# Edits to a minibinder against a DUF4442 domain-containing protein

The binder covered a face of the target built mainly from β-strands and bordered by loops and short stretches of helix. The target was a DUF4442 domain-containing protein from Actinomycetes, and the binder was a 76-residue minibinder. All structures and outcomes described here were model predictions, and none came from an experiment.

Target sequence: MGSQVLGLWERLRGVPGGELVFSWGFAWKAPYFRSVRPRFVQVSPNFAALRLPKRRAVLNHIGTVHAIAVCNGLEAAMGALAEATVPAGKRWLPKGMEVSYLAKSTTDLTCSAETDPDTWTAGPDVPVRVKATRDDGTVVVEGVIHLWVTDKKPSADGLGSDNMSEDGSASKK

Starting binder sequence: EKIKEIKVFADGRVYVFDMKDAKMYLEMPTVIIVFFKNGDVLAVRRDSRGTIYVYANSPKSPFSYAGVKVEVIYED

Folding the sequences together gives this model.
């Protein structure tokens, strides 16, 4: 699960148009993000960034990118980061989002997400720092998405390396 | 102050990225992202421990480094 996204990115970043293929596949697997047409720039442990194009479909009534569309881009950046970073045997879920709207979103935006490496093992709260930056360098939205990172349950068979485990059967151990 | 070039020192080599080839760049406190006219992208970031990461995304010769030296040279 986690390293599949990073492995795919690493394979595609060396191919002409590969970032677009990655971006299309990401939006296909997570259709909610399709509305903002994200174009990934970098996907790595603890850091991801994408371009969010300014398009008519995502504008507010004054012609700037709608704040909620920006937050969609921030969540897309967070999702890619989390899939590239989550430790083996762990799962993540978004728990909350705190953002400040700082300036008008007048250009295409660069949405970025960062985590401190140690927070993924310290858990369960993993704060993801997010920003949306317009082309002149102005931060237009800034915030934190809180992830809840917990151990995966073993498969439905309940088998770990010892063939029987409390994790999978809710008994013994 | 405008960035003139970025030098990445890795594997005994010096990679030089000249901003005259850049369409635009973003300079933020922890990360610089350069969008080149040819479509290539360079991202340089510093994590909370001070480690520098470099991601150069080019279809023919992508590279990534962690824990390398980077010099940002400004016009003057």
């Amino acid at each position: 699960m986690g390293s599949q996204v990073l492995g795919l990115w690493e394979r595609l970043r060396g191919v002409p148009g590969g970032e677009l293929v990655f971006s299309w596949g990401f939006a296909w697997k997570a259709p909610y993000f399709r509305s903002v047409r994200p174009r990934f720039v970098q996907v790595s442990p603890n850091f991801a960034a994408l371009r969010l194009p300014k398009r008519r479909a995502v504008l507010n009534h004054i012609g700037t990118v709608h704040a909620i569309a920006v937050c969609n881009g921030l969540e897309a950046a967070m999702g890619a980061l989390a899939e590239a970073t989550v430790p083996a045997g762990k799962r993540w879920l978004p728990k909350g989002m705190e953002v400040s709207y700082l300036a008008k979103s007048t250009t295409d935006l660069t949405c970025s997400a960062e985590t401190d490496p140690d927070t993924w093992t310290a858990g369960p709260d993993v704060p993801v720092r997010v920003k949306a930056t317009r082309d002149d360098g102005t931060v237009v939205v800034e915030g934190v998405i809180h992830l809840w990172v917990t151990d995966k349950k073993p498969s439905a068979d309940g088998l770990g390396s010892d063939n029987m485990s409390e994790d999978g059967s809710a008994s013994k151990k | 102050e405008k960035i003139k070039e970025i030098k990445v020192f890795a594997d005994g080599r010096v990679y030089v990225f000249d901003m005259k080839d850049a369409k635009m760049y973003l300079e933020m406190p922890t990360v610089i992202i350069v969008f080149f006219k040819n479509g290539d992208v360079l991202a340089v970031r510093r994590d909370s421990r001070g480690t520098i990461y470099v991601y150069a995304n080019s279809p023919k010769s992508p590279f990534s480094y962690a824990g390398v030296k980077v010099e940002v040279i400004y016009e003057d």

Each step made one edit to the working design, the best binder up to that point, and was judged against it.

## Step 1: P62Y

Predicted affinity fell sharply with P62Y. The loop proline had rested against target R13 and G14, whereas the tyrosine variant could not be placed reliably. The loop may need proline's compact, rigid ring.

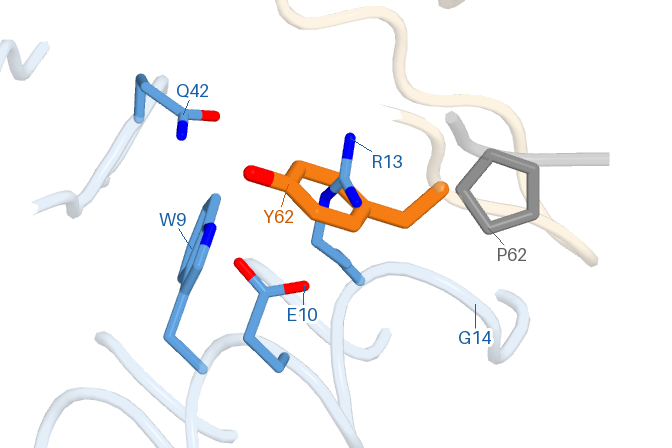
P62Y overlaid on the earlier pose near target R13 and G14, with the old side chain gray, the new one orange and target residues blue. Only one of the repeated predictions is pictured each time, with dashes for its possible hydrogen bonds; only those that persist from model to model count as bonds in the text.

## Step 2: F63P

With F63P, in strand 7, predicted affinity fell. The backbone hydrogen bond to target R13 disappeared, and binder P59 and P62 lost their packing against target P16 and R13, respectively. Proline's restricted backbone probably distorted this segment.

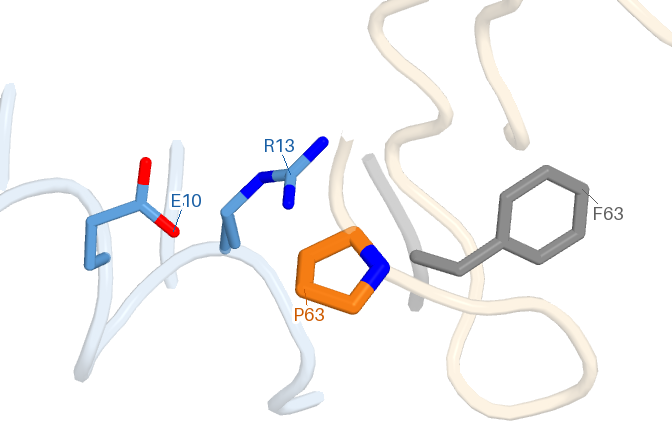
F63P beside target E10 and R13.

## Step 3: I33E

I33E brought a large fall in predicted affinity. The strand 4 isoleucine had only grazed target V41, A49 and T110, yet the variant had no dependable pose. A charge was probably costly to bury beside this largely nonpolar patch.

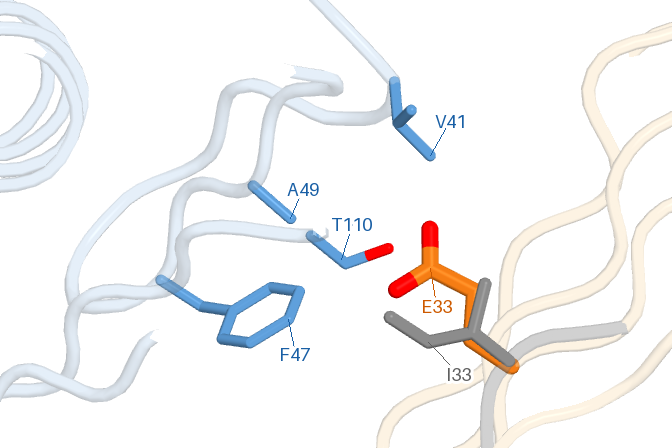
I33E overlaid on the earlier pose, with target V41, F47, A49 and T110.

## Step 4: M28D

Predicted affinity rose with M28D, which entered the working design. In strand 3, methionine's packing against target T133 gave way to a salt bridge between aspartate and target K131, and binder Y55 gained contact with target F47. The charge pair apparently helped outweigh the loss of hydrogen bonds from binder T30 and R45 to target E114 and the P45 backbone.

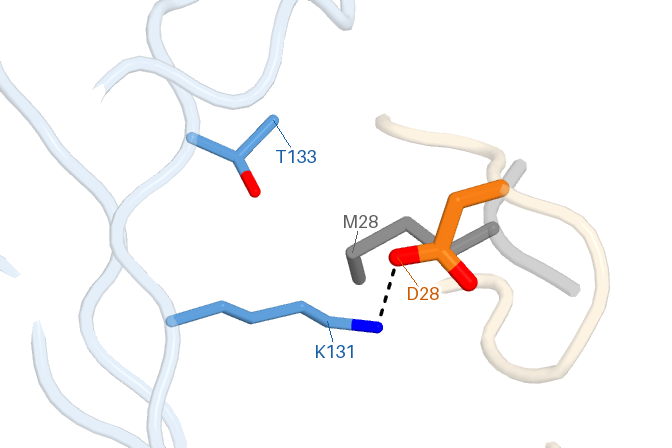
M28D with target K131 and T133.

## Step 5: N57E

After N57E, predicted affinity fell steeply. The strand 6 asparagine had hydrogen-bonded to target R13, Q42 and the V41 backbone, while the variant could not be confidently positioned. Glutamate is longer and lacks the amide's hydrogen-bond donor, so it probably could not sustain that network.

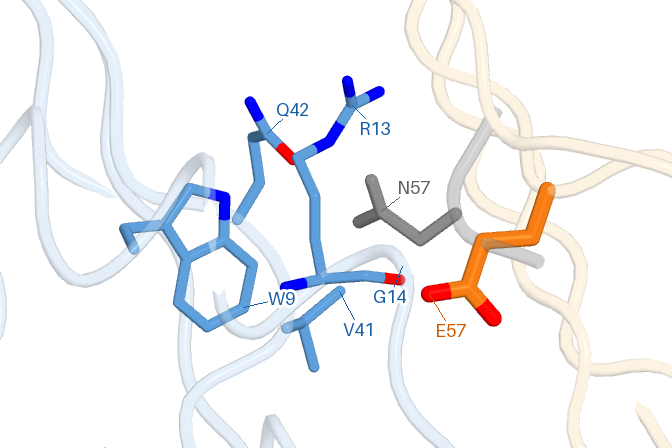
N57E overlaid on the earlier pose near target R13, V41 and Q42.

## Step 6: S48T

S48T lowered predicted affinity. Threonine kept this loop's hydrogen bond to target D116 and added packing against it, and further contacts formed elsewhere. These gains did not explain the fall.

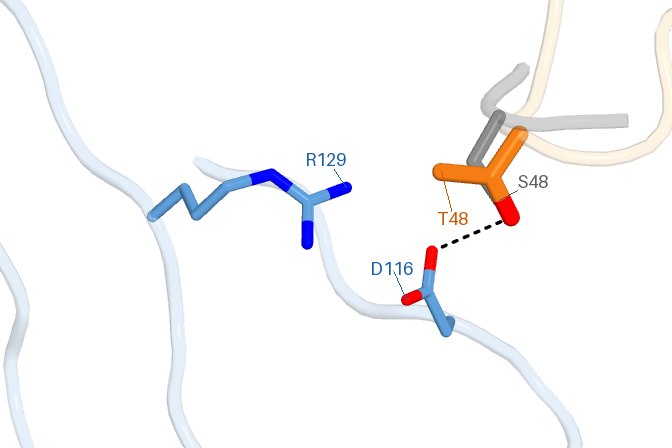
S48T with target D116 and R129.

## Step 7: F63D

Predicted affinity fell sharply with F63D. Like proline, aspartate lost the backbone hydrogen bond to target R13, and binder P62 again ceased to pack against that arginine. Phenylalanine may have held the local backbone in position.

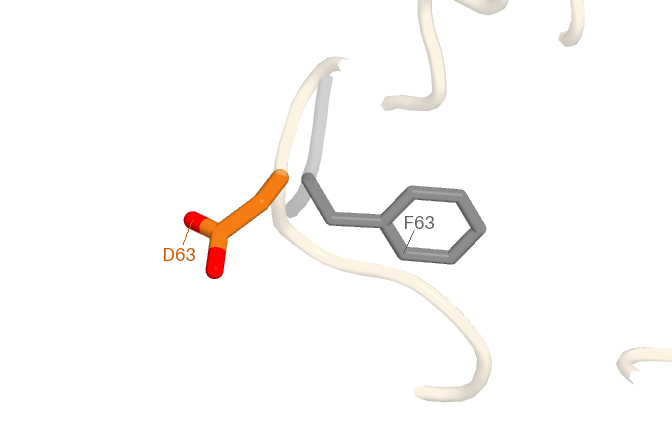
F63D, with the old binder overlaid on the new pose and no target residue close enough to draw.

## Step 8: S58Y

A large fall in predicted affinity followed S58Y. The loop serine had only brushed target R13 and G14, and no reliable complex emerged with tyrosine. Between binder N57 and P59, both in contact with the target, there may have been little room for a ring.

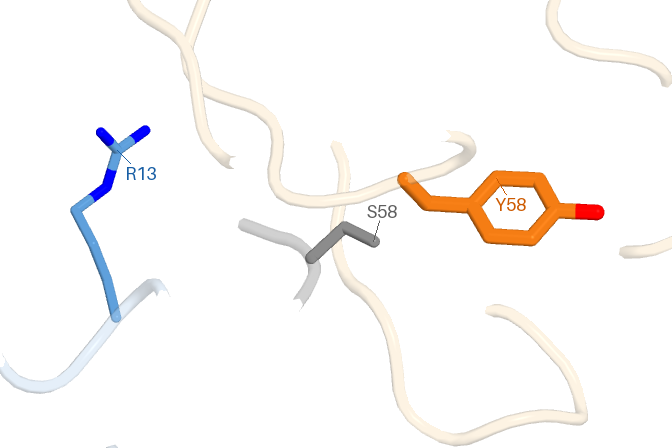
S58Y overlaid on the earlier pose beside target R13.

## Step 9: F35Y

F35Y left predicted affinity about level and was not kept. The strand 4 ring stayed against target R51 but exchanged packing on target V41 for a hydrogen bond to T110. Binder L26 gained contact with target T133, while binder V31 lost contact with target F47. The gains and losses seemed to cancel.

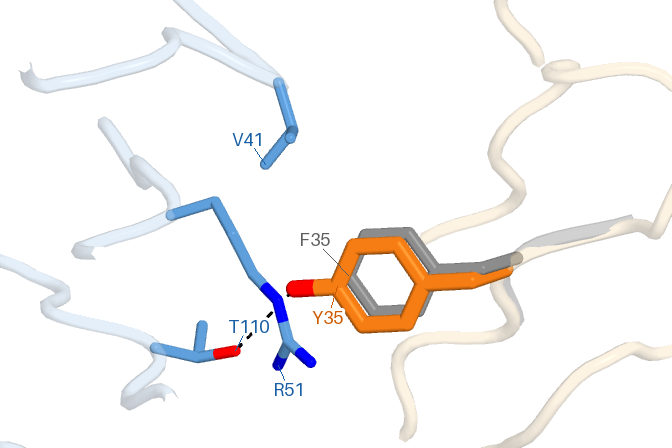
F35Y with target V41, R51 and T110.

## Step 10: L26F

With L26F, predicted affinity fell steeply. The strand 3 leucine had lain against target T110, but the variant's placement was uncertain. The larger, stiffer ring may not have fitted there.

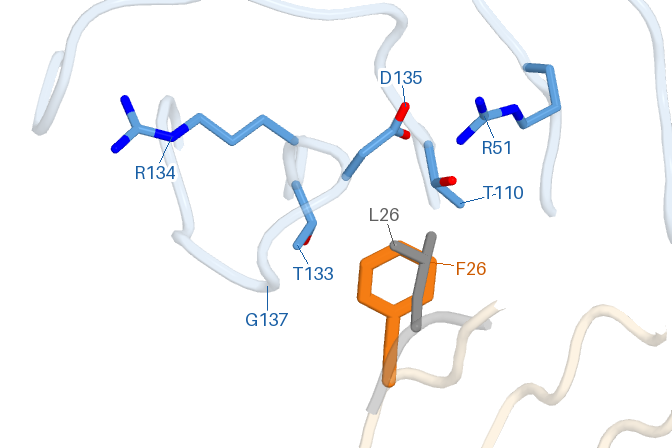
L26F near target T110, T133 and D135.

## Step 11: R45H

R45H raised predicted affinity and was carried forward. Histidine preserved strand 5's packing against target F47 and added a hydrogen bond to target E114. Binder T30 regained its own bond to E114 and binder D47 met target P117, although binder Y55 left F47. A compact polar ring plausibly suited these neighboring aromatic and acidic residues.

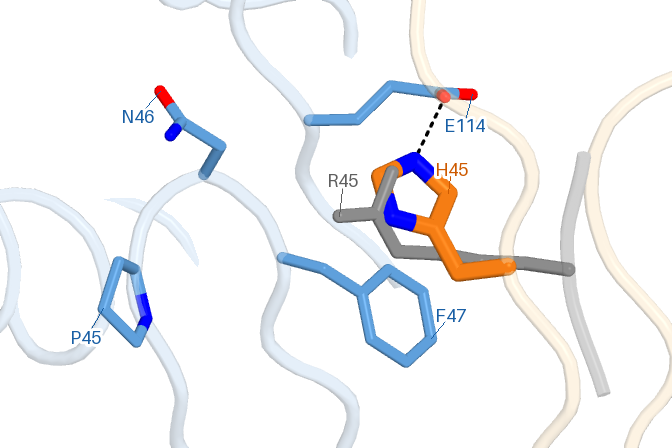
R45H near target F47 and E114.

## Step 12: V31Y

Predicted affinity rose with V31Y, and the edit joined the working design. Valine in strand 4 had packed against target F47 alone, whereas tyrosine also reached S112. Binder T30 and A43 gained packing against target E114 and Q42, respectively, while binder L26 lost target T133. Broader coverage of the target's strands probably accounted for the rise.

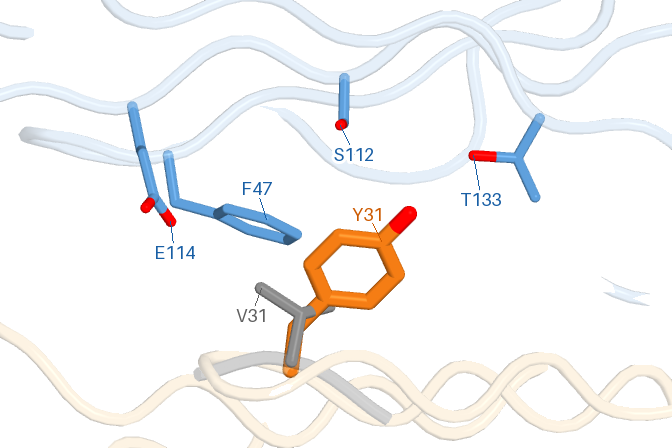
V31Y near target F47, S112 and E114.

## Step 13: R49W

R49W produced a large fall in predicted affinity. The loop arginine had packed against target P117 and formed a salt bridge with D118; tryptophan packed against both and hydrogen-bonded to D118. The contacts did not clearly explain so large a fall, though a bulky ring may have suited this loop poorly.

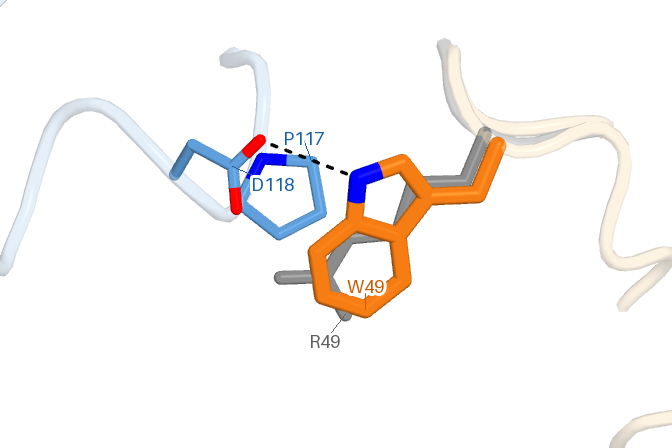
R49W with target P117 and D118.

## Step 14: I33F

Predicted affinity dropped far with I33F. Phenylalanine packed against target F47, A49 and T110, which isoleucine had only skimmed. The added contact may have reflected crowding rather than a better fit.

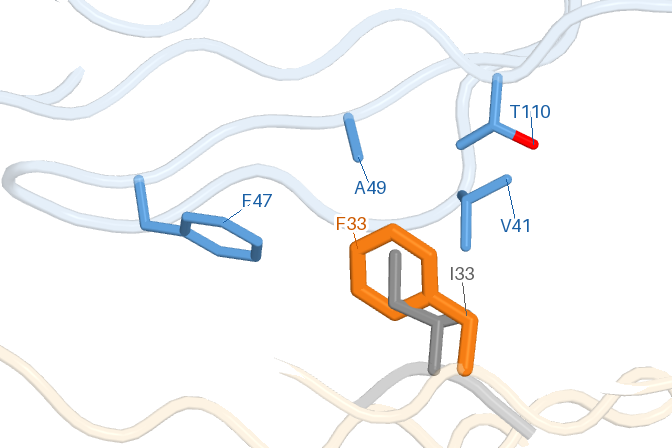
I33F with target V41, F47, A49 and T110.

## Step 15: I33Y

With I33Y, predicted affinity fell sharply. Isoleucine's light contacts gave way to a complex that could not be modelled with confidence. Together with the glutamate and phenylalanine variants, this suggested a site that accepted neither negative charge nor aromatic bulk.

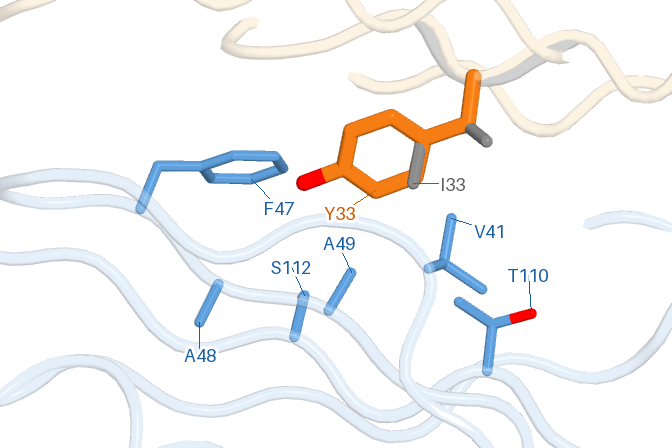
I33Y overlaid on the earlier pose near target V41, F47, A49 and T110.

## Step 16: R49N

Predicted affinity was essentially unchanged by R49N, which was not kept. Asparagine gave up the salt bridge and scarcely reached target P117 and D118, while binder L26 regained target T133. The bridge therefore seemed dispensable, making bulk a likelier cause than lost charge for the tryptophan result.

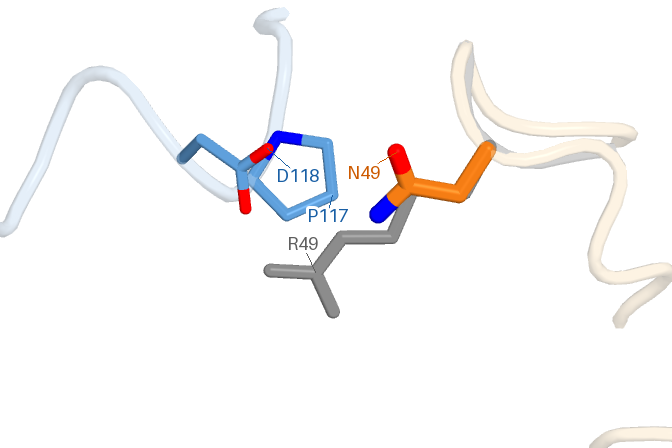
R49N with target P117 and D118.

## The design carrying M28D/V31Y/R45H

The best design overall carried M28D/V31Y/R45H. Its predicted affinity stood far above that of the start, and its interface was modelled with confidence.

Final binder sequence: EKIKEIKVFADGRVYVFDMKDAKMYLEDPTYIIVFFKNGDVLAVHRDSRGTIYVYANSPKSPFSYAGVKVEVIYED

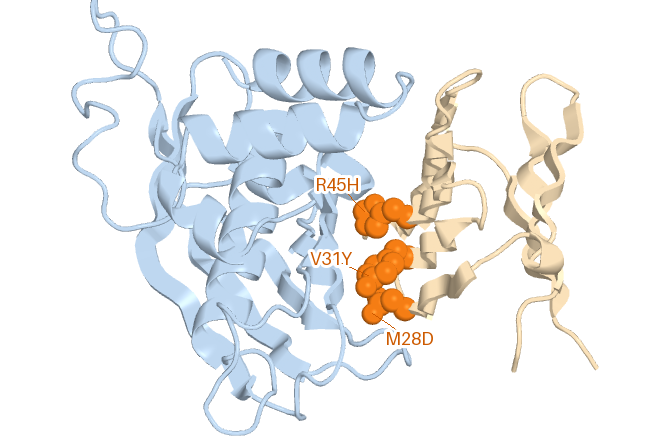
The final complex, with the target pale blue, the binder pale orange and the side chains changed by M28D/V31Y/R45H as orange spheres.

Along the target's strands, the predictions favored an aspartate at binder position 28 to pair with target K131, a tyrosine at 31 spanning target F47 and S112, and a histidine at 45 joining target F47 and E114. They preferred medium aliphatic side chains at binder positions 26 and 33, and accepted phenylalanine or tyrosine at 35 against target R51.

Around target R13, the predictions favored keeping binder N57 for its hydrogen bonds, a small residue at 58, proline at 62 and phenylalanine at 63. Near target D116 and D118, they preferred serine to threonine at binder position 48 and allowed arginine or asparagine at 49. The changes to avoid, by these predictions, were aromatic bulk at binder positions 26, 33, 49, 58 and 62, acidic side chains at 33, 57 and 63, and proline at 63.